User: How does this starting minibinder sit on its target, stringent starvation protein B from Arcobacteraceae?

Target: MTQNITENIEFQELIQNHCKEQIDFFISKGIDFSVIANISNITFNPDLPNDLKDNLSKFSLFTLAGYTFQSAHIKDESLYFEAGFGKDNFGSLVEIPFNSIFQIIKNDNIVFINISATLENSNKNPKNKSMNAFKNNPKNSKFN

Starting design: MEQTPLEQYLELFAEQLRQHMKRANYPISEEEVRQAVEKLREILESDDQFRWAIIGLLKIRLQ

Folding the sequences together gives this model.
């Protein structure tokens, strides 16, 4: 029974900050990128119709290029961008918490992997955000 | 001997983890790295579609 570093709150905060810094770098330099993110923690405004939502995998790929990239910005601990979905190009403002971003991809290279965005550890629905952002249960096993 | 895509992905994850911790001045041990890799392997092996989306060149959904 080992304290896995991925359960350590300090680790989670460091990874979250790195994700934010990587995306901020890409946005600031005008570099297109894609993310794979846990959809259960993503907010769509307006919400997607059911047929479009049914086409999204549990972990979905979002490509930030063109207009979607131009709309991309960071606020607090989330990535925001406007994207169109489906044949009718249903427009929605997408919010993805950094802790829900499992992968960042640039030019077919995986430049960032966040294990905390997995199904077992990805519990970033809006009800849990304030608790995770403010208080965590540290196993704090930095010694081992 | 040539690595499967899963093993290549897990080694990439391990290298990135070492770099993340180095930036944070946290001297992560190889044991801690292996434990994190094992956790990710378990997650990827438990869901074939998830593993395929994460590791392969598949475009599951794109806007």
């Amino acid at each position: 029974m080992t304290q896995n570093i991925t359960e350590n709150i300090e680790f989670q905060e460091l990874i979250q900050n790195h994700c934010k810094e990587q995306i901020d770098f890409f946005i600031s330099k005008g570099i297109d990128f894609s993310v794979i993110a846990n959809i259960s923690n993503i907010t769509f405004n307006p919400d997607l119709p059911n047929d479009l939502k049914d086409n999204l995998s549990k972990f979905s790929l979002f490509t930030l290029a063109g207009y979607t990239f131009q709309s991309a910005h960071i606020k607090d601990e989330s990535l925001y961008f406007e994207a169109g979905f489906g044949k009718d190009n249903f427009g929605s403002l997408v919010e993805i918490p950094f802790n829900s971003i499992f992968q960042i991809i640039k030019n077919d290279n995986i430049v960032f992997i966040n294990i905390s965005a997995t199904l077992e550890n990805s519990n970033k629905n809006p009800k849990n955000k304030s608790m995770n952002a403010f208080k965590n249960n540290p196993k704090n096993s930095k010694f081992n | 001997m040539e690595q499967t895509p899963l093993e290549q992905y897990l080694e990439l994850f391990a290298e990135q983890l070492r770099q993340h911790m180095k930036r944070a001045n946290y001297p992560i041990s190889e044991e801690e790295v292996r434990q994190a890799v094992e956790k990710l392997r378990e997650i990827l092996e438990s869901d074939d579609q998830f593993r395929w989306a994460i590791i392969g060149l598949l475009k599951i959904r794109l806007q």

Reply: The structures and every effect on binding described here are computed predictions, not measurements. The binder lays three helices across a largely hydrophobic surface. Helix 1 covers target residues including Phe11, Leu14, Ile110 and Ile113. Helix 2 meets the target's Phe102 and Ile115, and helix 3 reaches its Ile36, Phe59 and Phe102.

User: What happens with Ile28→Val, Glu32→Ala and Ile54→Phe in the binder?

Reply: Loop residue Ile28 rests on target Ile5, which Glu32 in helix 2 only grazes. Ile54 in helix 3 meets target Ile36 and Phe102. Predicted affinity is lower, so the start remains the incumbent, the best design so far. Val28 leaves Ile5, Ala32 meets it, and Phe54 adds target Phe59. The binder also shifts, and no single mutation can be blamed.

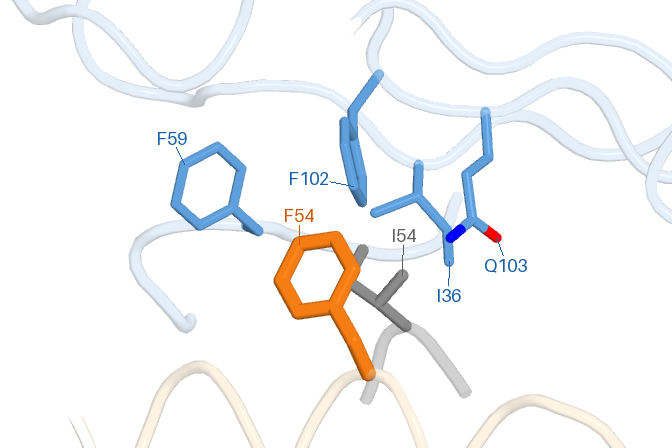
Ile54→Phe beside target Ile36, Phe59, Phe102 and Gln103, with the old side chain gray, the new one orange and target residues blue. Here and below, any dashes link polar atoms that lie close in one sampled model; only those that persist from model to model count as bonds in the text.

User: And Leu40→Met?

Reply: Leu40 in helix 2 lies against target Phe102 and Ile115. This candidate has higher predicted affinity and becomes the incumbent. Met40 keeps both partners, while binder Ile43 gains target Leu119. The flexible, unbranched methionine may fit this hydrophobic patch more comfortably.

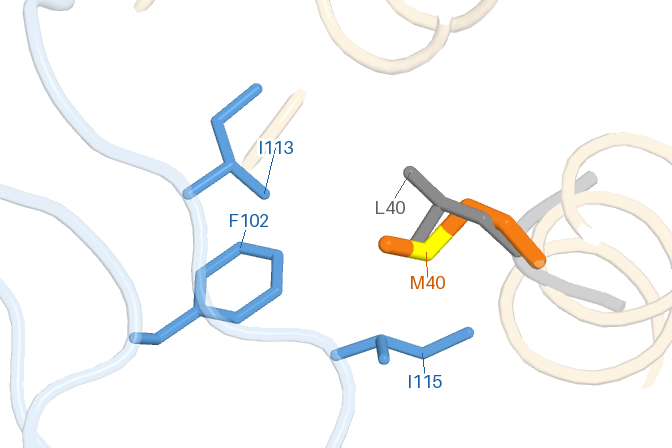
Leu40→Met with target Phe102, Ile113 and Ile115.

User: What about Val37→Ala with Phe50→Leu?

Reply: Val37 in helix 2 has no lasting partner, while Phe50 in helix 3 touches target Phe59, Phe102 and Thr118. Predicted affinity is about the same, and the incumbent stays. Leu50 keeps those contacts, suggesting that the ring is dispensable.

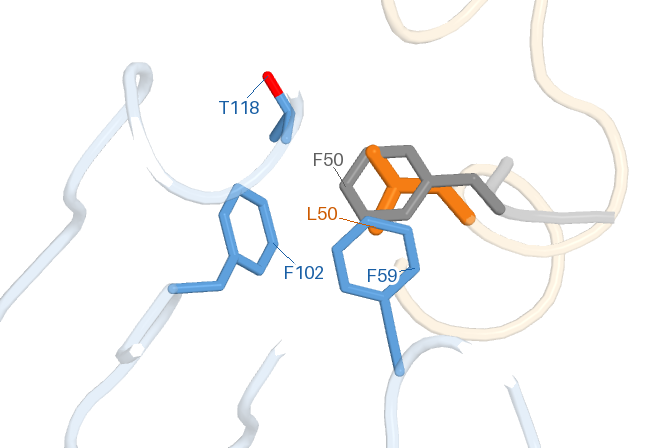
Phe50→Leu among target Phe59, Phe102 and Thr118.

User: How does Glu32→Ile fare?

Reply: Glu32 has no consistent contact with the target in the incumbent. Predicted affinity is far lower, so glutamate stays. Ile32 reaches target Ile5, but contacts elsewhere with target Leu14, Phe102 and Leu119 disappear. The new hydrophobic contact may disturb the wider fit.

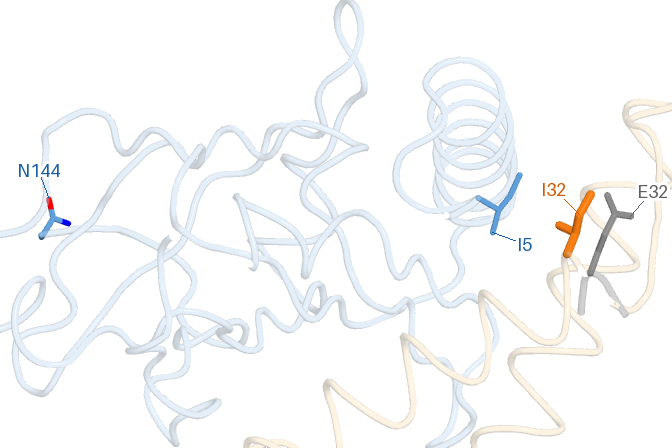
Glu32→Ile with target Ile5 and Asn144.

User: What do Lys39→Tyr, Met40→Phe and Arg61→Asp do?

Reply: Lys39 in helix 2 touches target Ile115, Met40 touches Phe102 and Ile115, and Arg61 in helix 3 lies along the target's Asp108, Asn109 and Ile110. The candidate is dropped for lower predicted affinity. Tyr39 hydrogen-bonds to target Glu7 and Phe40 adds target Ile113, but Asp61 disengages and the binder moves. Repulsion between Asp61 and target Asp108 may contribute.

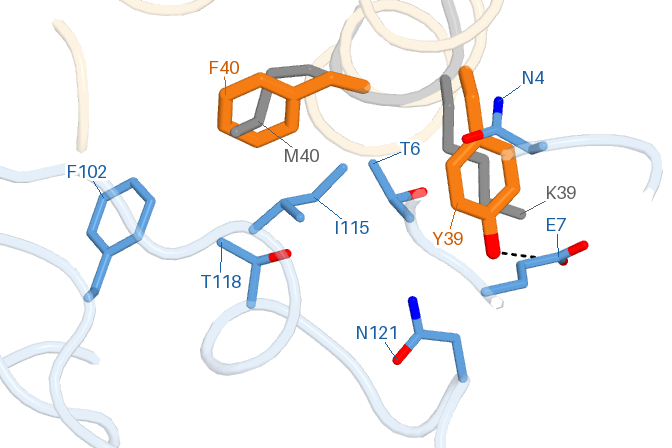
Lys39→Tyr and Met40→Phe with target residues including Asn4, Glu7, Phe102 and Ile115.

User: And Leu58→Ser?

Reply: Leu58 in helix 3 leans on target Ile110. Predicted affinity is lower, so leucine is retained. Ser58 loses that contact, probably because it is too short and polar to cover the isoleucine.

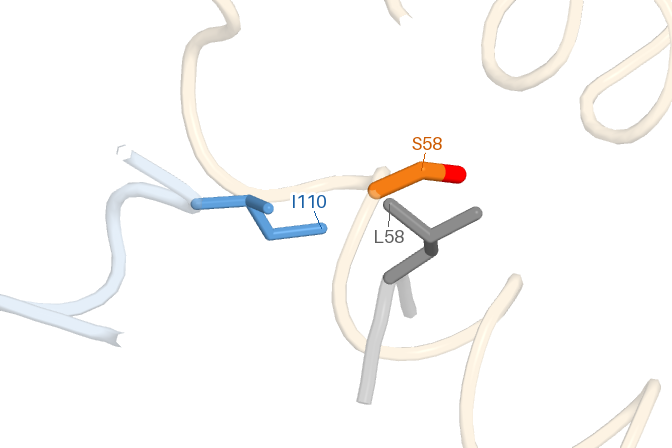
Leu58→Ser near target Ile110.

User: What about Tyr26→Lys, Phe50→Leu and Ile54→Ala?

Reply: Loop residue Tyr26 touches target Ile5. Phe50 meets target Phe59, Phe102 and Thr118, and Ile54 shares Phe102. Predicted affinity is higher, and all three mutations carry forward. Lys26 only brushes target Leu14, Leu50 keeps its partners, and Ala54 still meets Phe102 while its backbone hydrogen-bonds to target Gln103. A small side chain may let helix 3 approach more closely, though its contribution is not isolated.

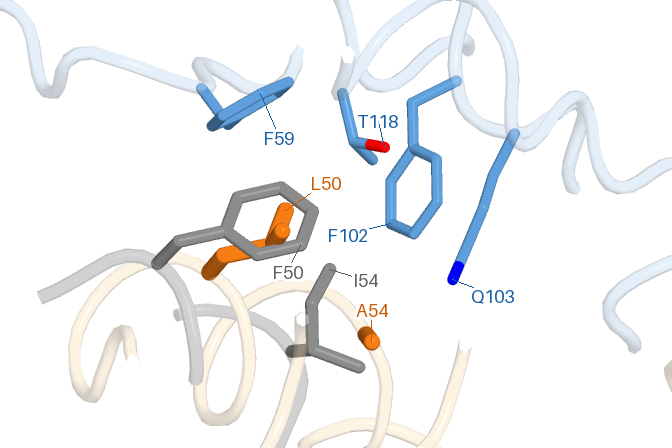
Phe50→Leu and Ile54→Ala with target Phe59, Phe102, Gln103 and Thr118.

User: What does Leu57→Trp do?

Reply: Leu57 in helix 3 skims target Ile105 and Asp108. Predicted affinity hardly changes, leaving the incumbent in place. Trp57 engages both, plus target Ile36, Leu61 and Ile110. The contacts do not explain why this wider coverage brings no gain.

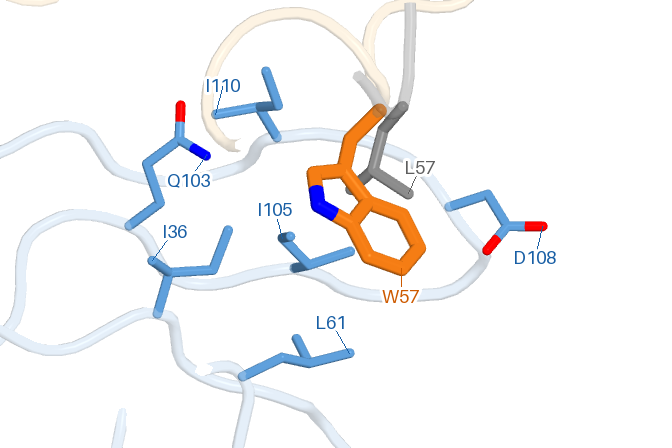
Leu57→Trp amid target Ile36, Leu61, Gln103, Ile105, Asp108 and Ile110.

User: How about Phe13→Ser, Ala36→Val and Leu58→Tyr?

Reply: Phe13 in helix 1 covers target Ile113 and Ile115. Ala36 in helix 2 lightly touches target Asn4, Ile5, Thr6 and Ile115, and Leu58 now only grazes target Ile110. Predicted affinity is much lower, and none is kept. Val36 meets target Thr6, Phe11 and Ile115, and Tyr58 meets target Ile105, but Ser13 scarcely reaches Ile113. Losing the phenylalanine's hydrophobic cover is a plausible cause, though the other mutations may share the blame.

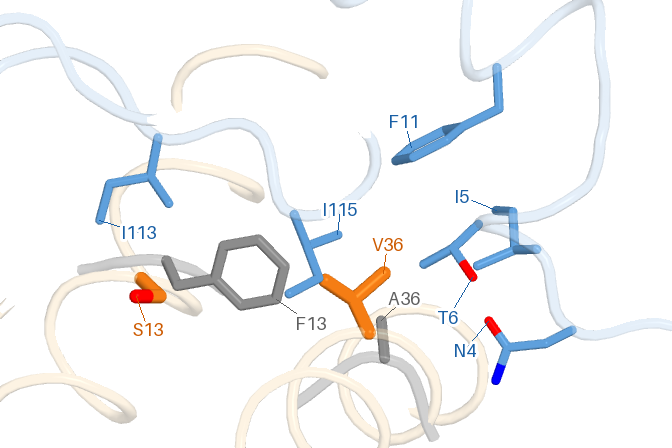
Ala36→Val and Phe13→Ser with target residues including Thr6, Phe11, Ile113 and Ile115.

User: And Met40→Leu, Ile43→Val and Ala54→Phe?

Reply: Met40 touches target Phe102 and Ile115, Ile43 in helix 2 touches target Ile115 and Thr118, and Ala54 has its Phe102 contact and Gln103 bond. With far lower predicted affinity, this candidate is set aside. Leu40 loses Phe102, Val43 loses Ile115, and Phe54 loses the hydrogen bond, making only glancing contact. Bulk at 54 may hold helix 3 away while helix 2 loses coverage.

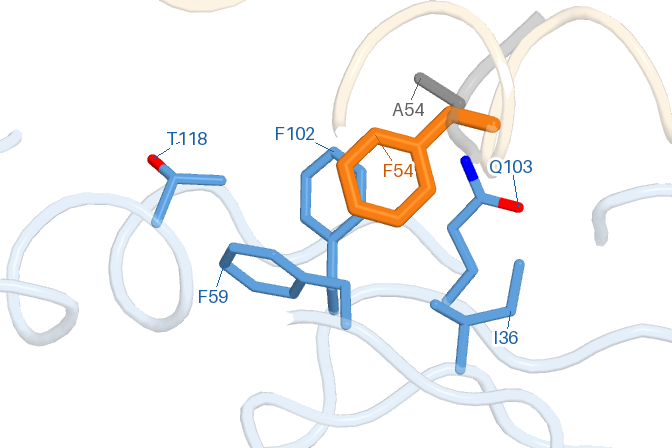
Ala54→Phe with target Ile36, Phe59, Phe102, Gln103 and Thr118.

User: What happens with Ala24→Ile?

Reply: Ala24 in helix 1 sits against target Leu14. Predicted affinity comes out lower, so alanine stays. Ile24 keeps Leu14 and binder Lys26 gains a salt bridge to target Glu10, but binder His20 loses target Ile15 and Phe112. The larger, branched side chain may nudge this end of the helix out of place.

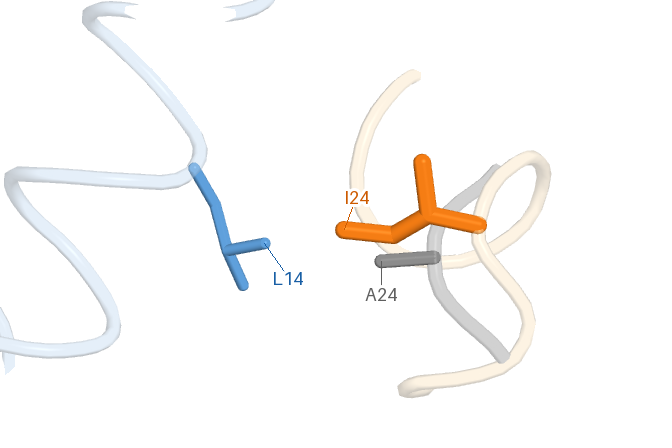
Ala24→Ile beside target Leu14.

User: What about Glu15→Gln, Gln16→Asn and Arg61→Lys?

Reply: In helix 1, Glu15 has no regular partner, while Gln16 hydrogen-bonds to the target backbone at Ile110 and Ile113. Arg61 bonds to target Asp108 and Asn109. Predicted affinity is similar, and the incumbent stands. Asn16 keeps only the Ile113 bond, Lys61 disengages, and Ala54 loses its bond to target Gln103. The lost bonds may be worth little, since water can also satisfy such groups.

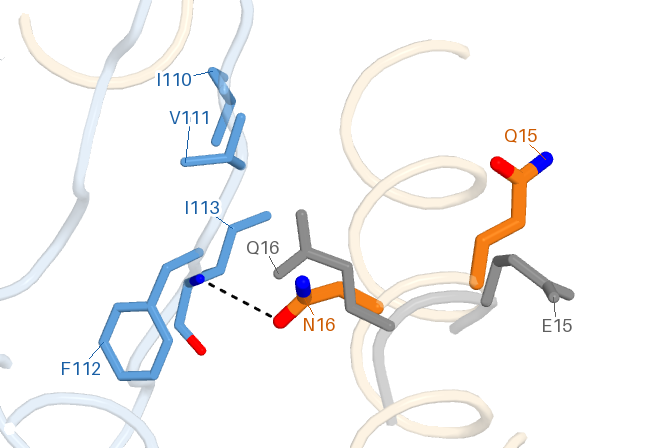
Gln16→Asn and Glu15→Gln with target Ile110, Val111, Phe112 and Ile113.

User: How do Leu17→Val and Ala53→Met fare?

Reply: Leu17 in helix 1 contacts target Phe11, and Ala53 in helix 3 just reaches target Ile36, Phe59 and Gln103. Higher predicted affinity makes this candidate the incumbent. Val17 keeps Phe11, and Met53 settles against Ile36 and Phe59. Methionine probably fills space that alanine leaves open, although neither mutation is tested alone.

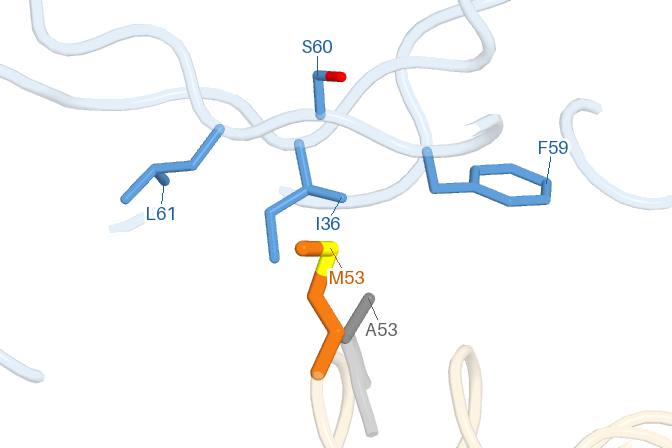
Ala53→Met with target Ile36, Phe59, Ser60 and Leu61.

User: And Glu11→Leu with Met21→Phe?

Reply: In helix 1, binder Glu11 makes no stable contact, while Met21 touches target Phe11. Predicted affinity is essentially level, so neither is adopted. Leu11 remains uninvolved, and Phe21 adds target Leu14, apparently with little net benefit.

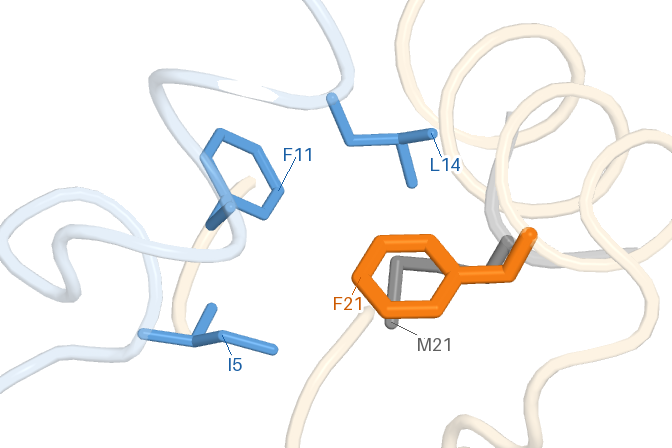
Met21→Phe with target Ile5, Phe11 and Leu14.

User: What do Gln35→Ser and Ile43→Met do?

Reply: Gln35 in helix 2 hydrogen-bonds through its backbone to target Asn4, and Ile43 meets target Ile115 and Thr118. Predicted affinity is lower, and the incumbent holds. Ser35 preserves the bond, while Met43 keeps both partners and adds target Leu119, so the contacts leave the decline unexplained.

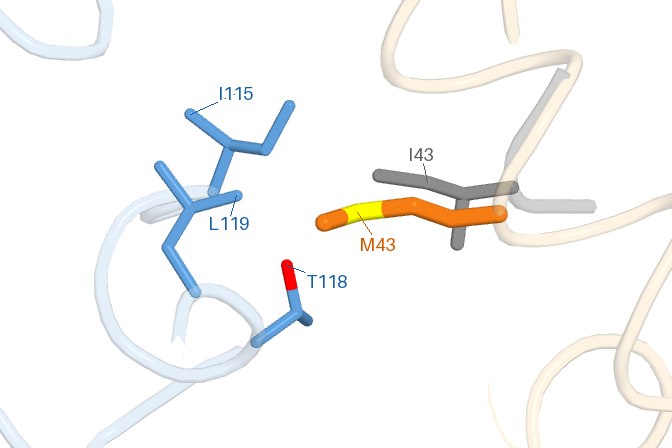
Ile43→Met near target Ile115, Thr118 and Leu119.

User: What about Met21→Phe alone?

Reply: Met21 rests on target Phe11. Predicted affinity is about unchanged, so methionine stays. Phe21 again touches both Phe11 and target Leu14, suggesting that either hydrophobic side chain serves here.

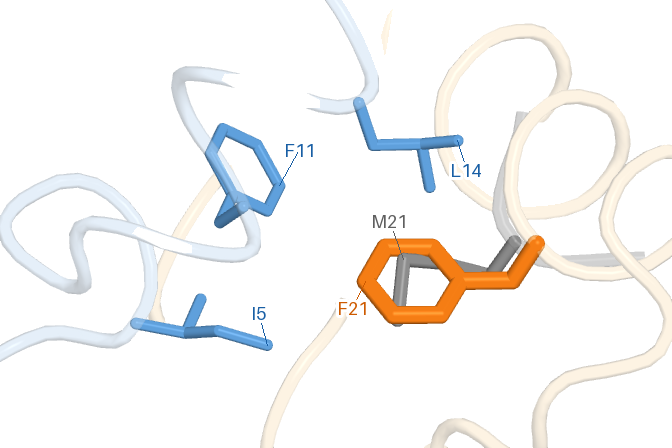
Met21→Phe beside target Ile5, Phe11 and Leu14.

User: Which design is best overall?

Reply: The incumbent carrying Leu17→Val, Tyr26→Lys, Leu40→Met, Phe50→Leu, Ala53→Met and Ile54→Ala. Its predicted affinity is far higher than the start's, and its interface is modelled with confidence.

Final design: MEQTPLEQYLELFAEQVRQHMKRANKPISEEEVRQAVEKMREILESDDQLRWMAIGLLKIRLQ

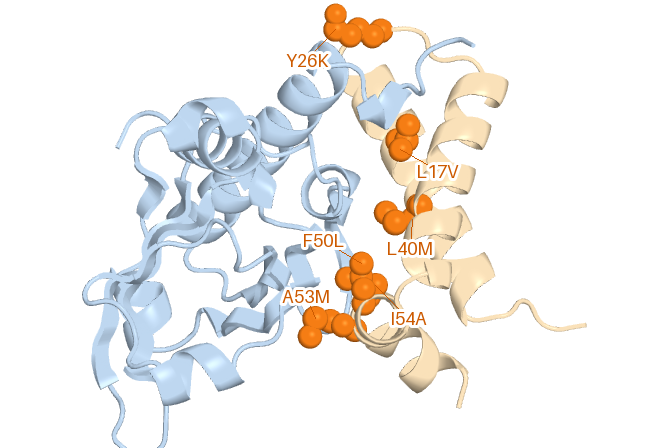
The whole final complex, with the target pale blue, the binder pale orange and side chains that differ from the start as orange spheres.

User: What does this target want from a binder?

Reply: The predictions favor well-fitted hydrophobic cover over the target's Phe102, Ile113 and Ile115, extending to its Phe11, Ile36 and Phe59. On the binder, single mutations support flexible methionine at 40, small alanine at 24, leucine over serine at 58 and glutamate over isoleucine at 32. Combined mutations suggest, less firmly, phenylalanine at 13, isoleucine at 43 and a long methionine at 53 beside a small alanine at 54. Positions 21 and 50 appear to accept either aromatic or nonaromatic hydrophobic side chains.

The predictions discourage bulk at 24 and, less certainly, phenylalanine at 54 or serine at 13. Extra contacts alone are a poor guide: tryptophan at 57 touches more of the target without raising predicted affinity, while some hydrogen bonds can be lost at little apparent cost.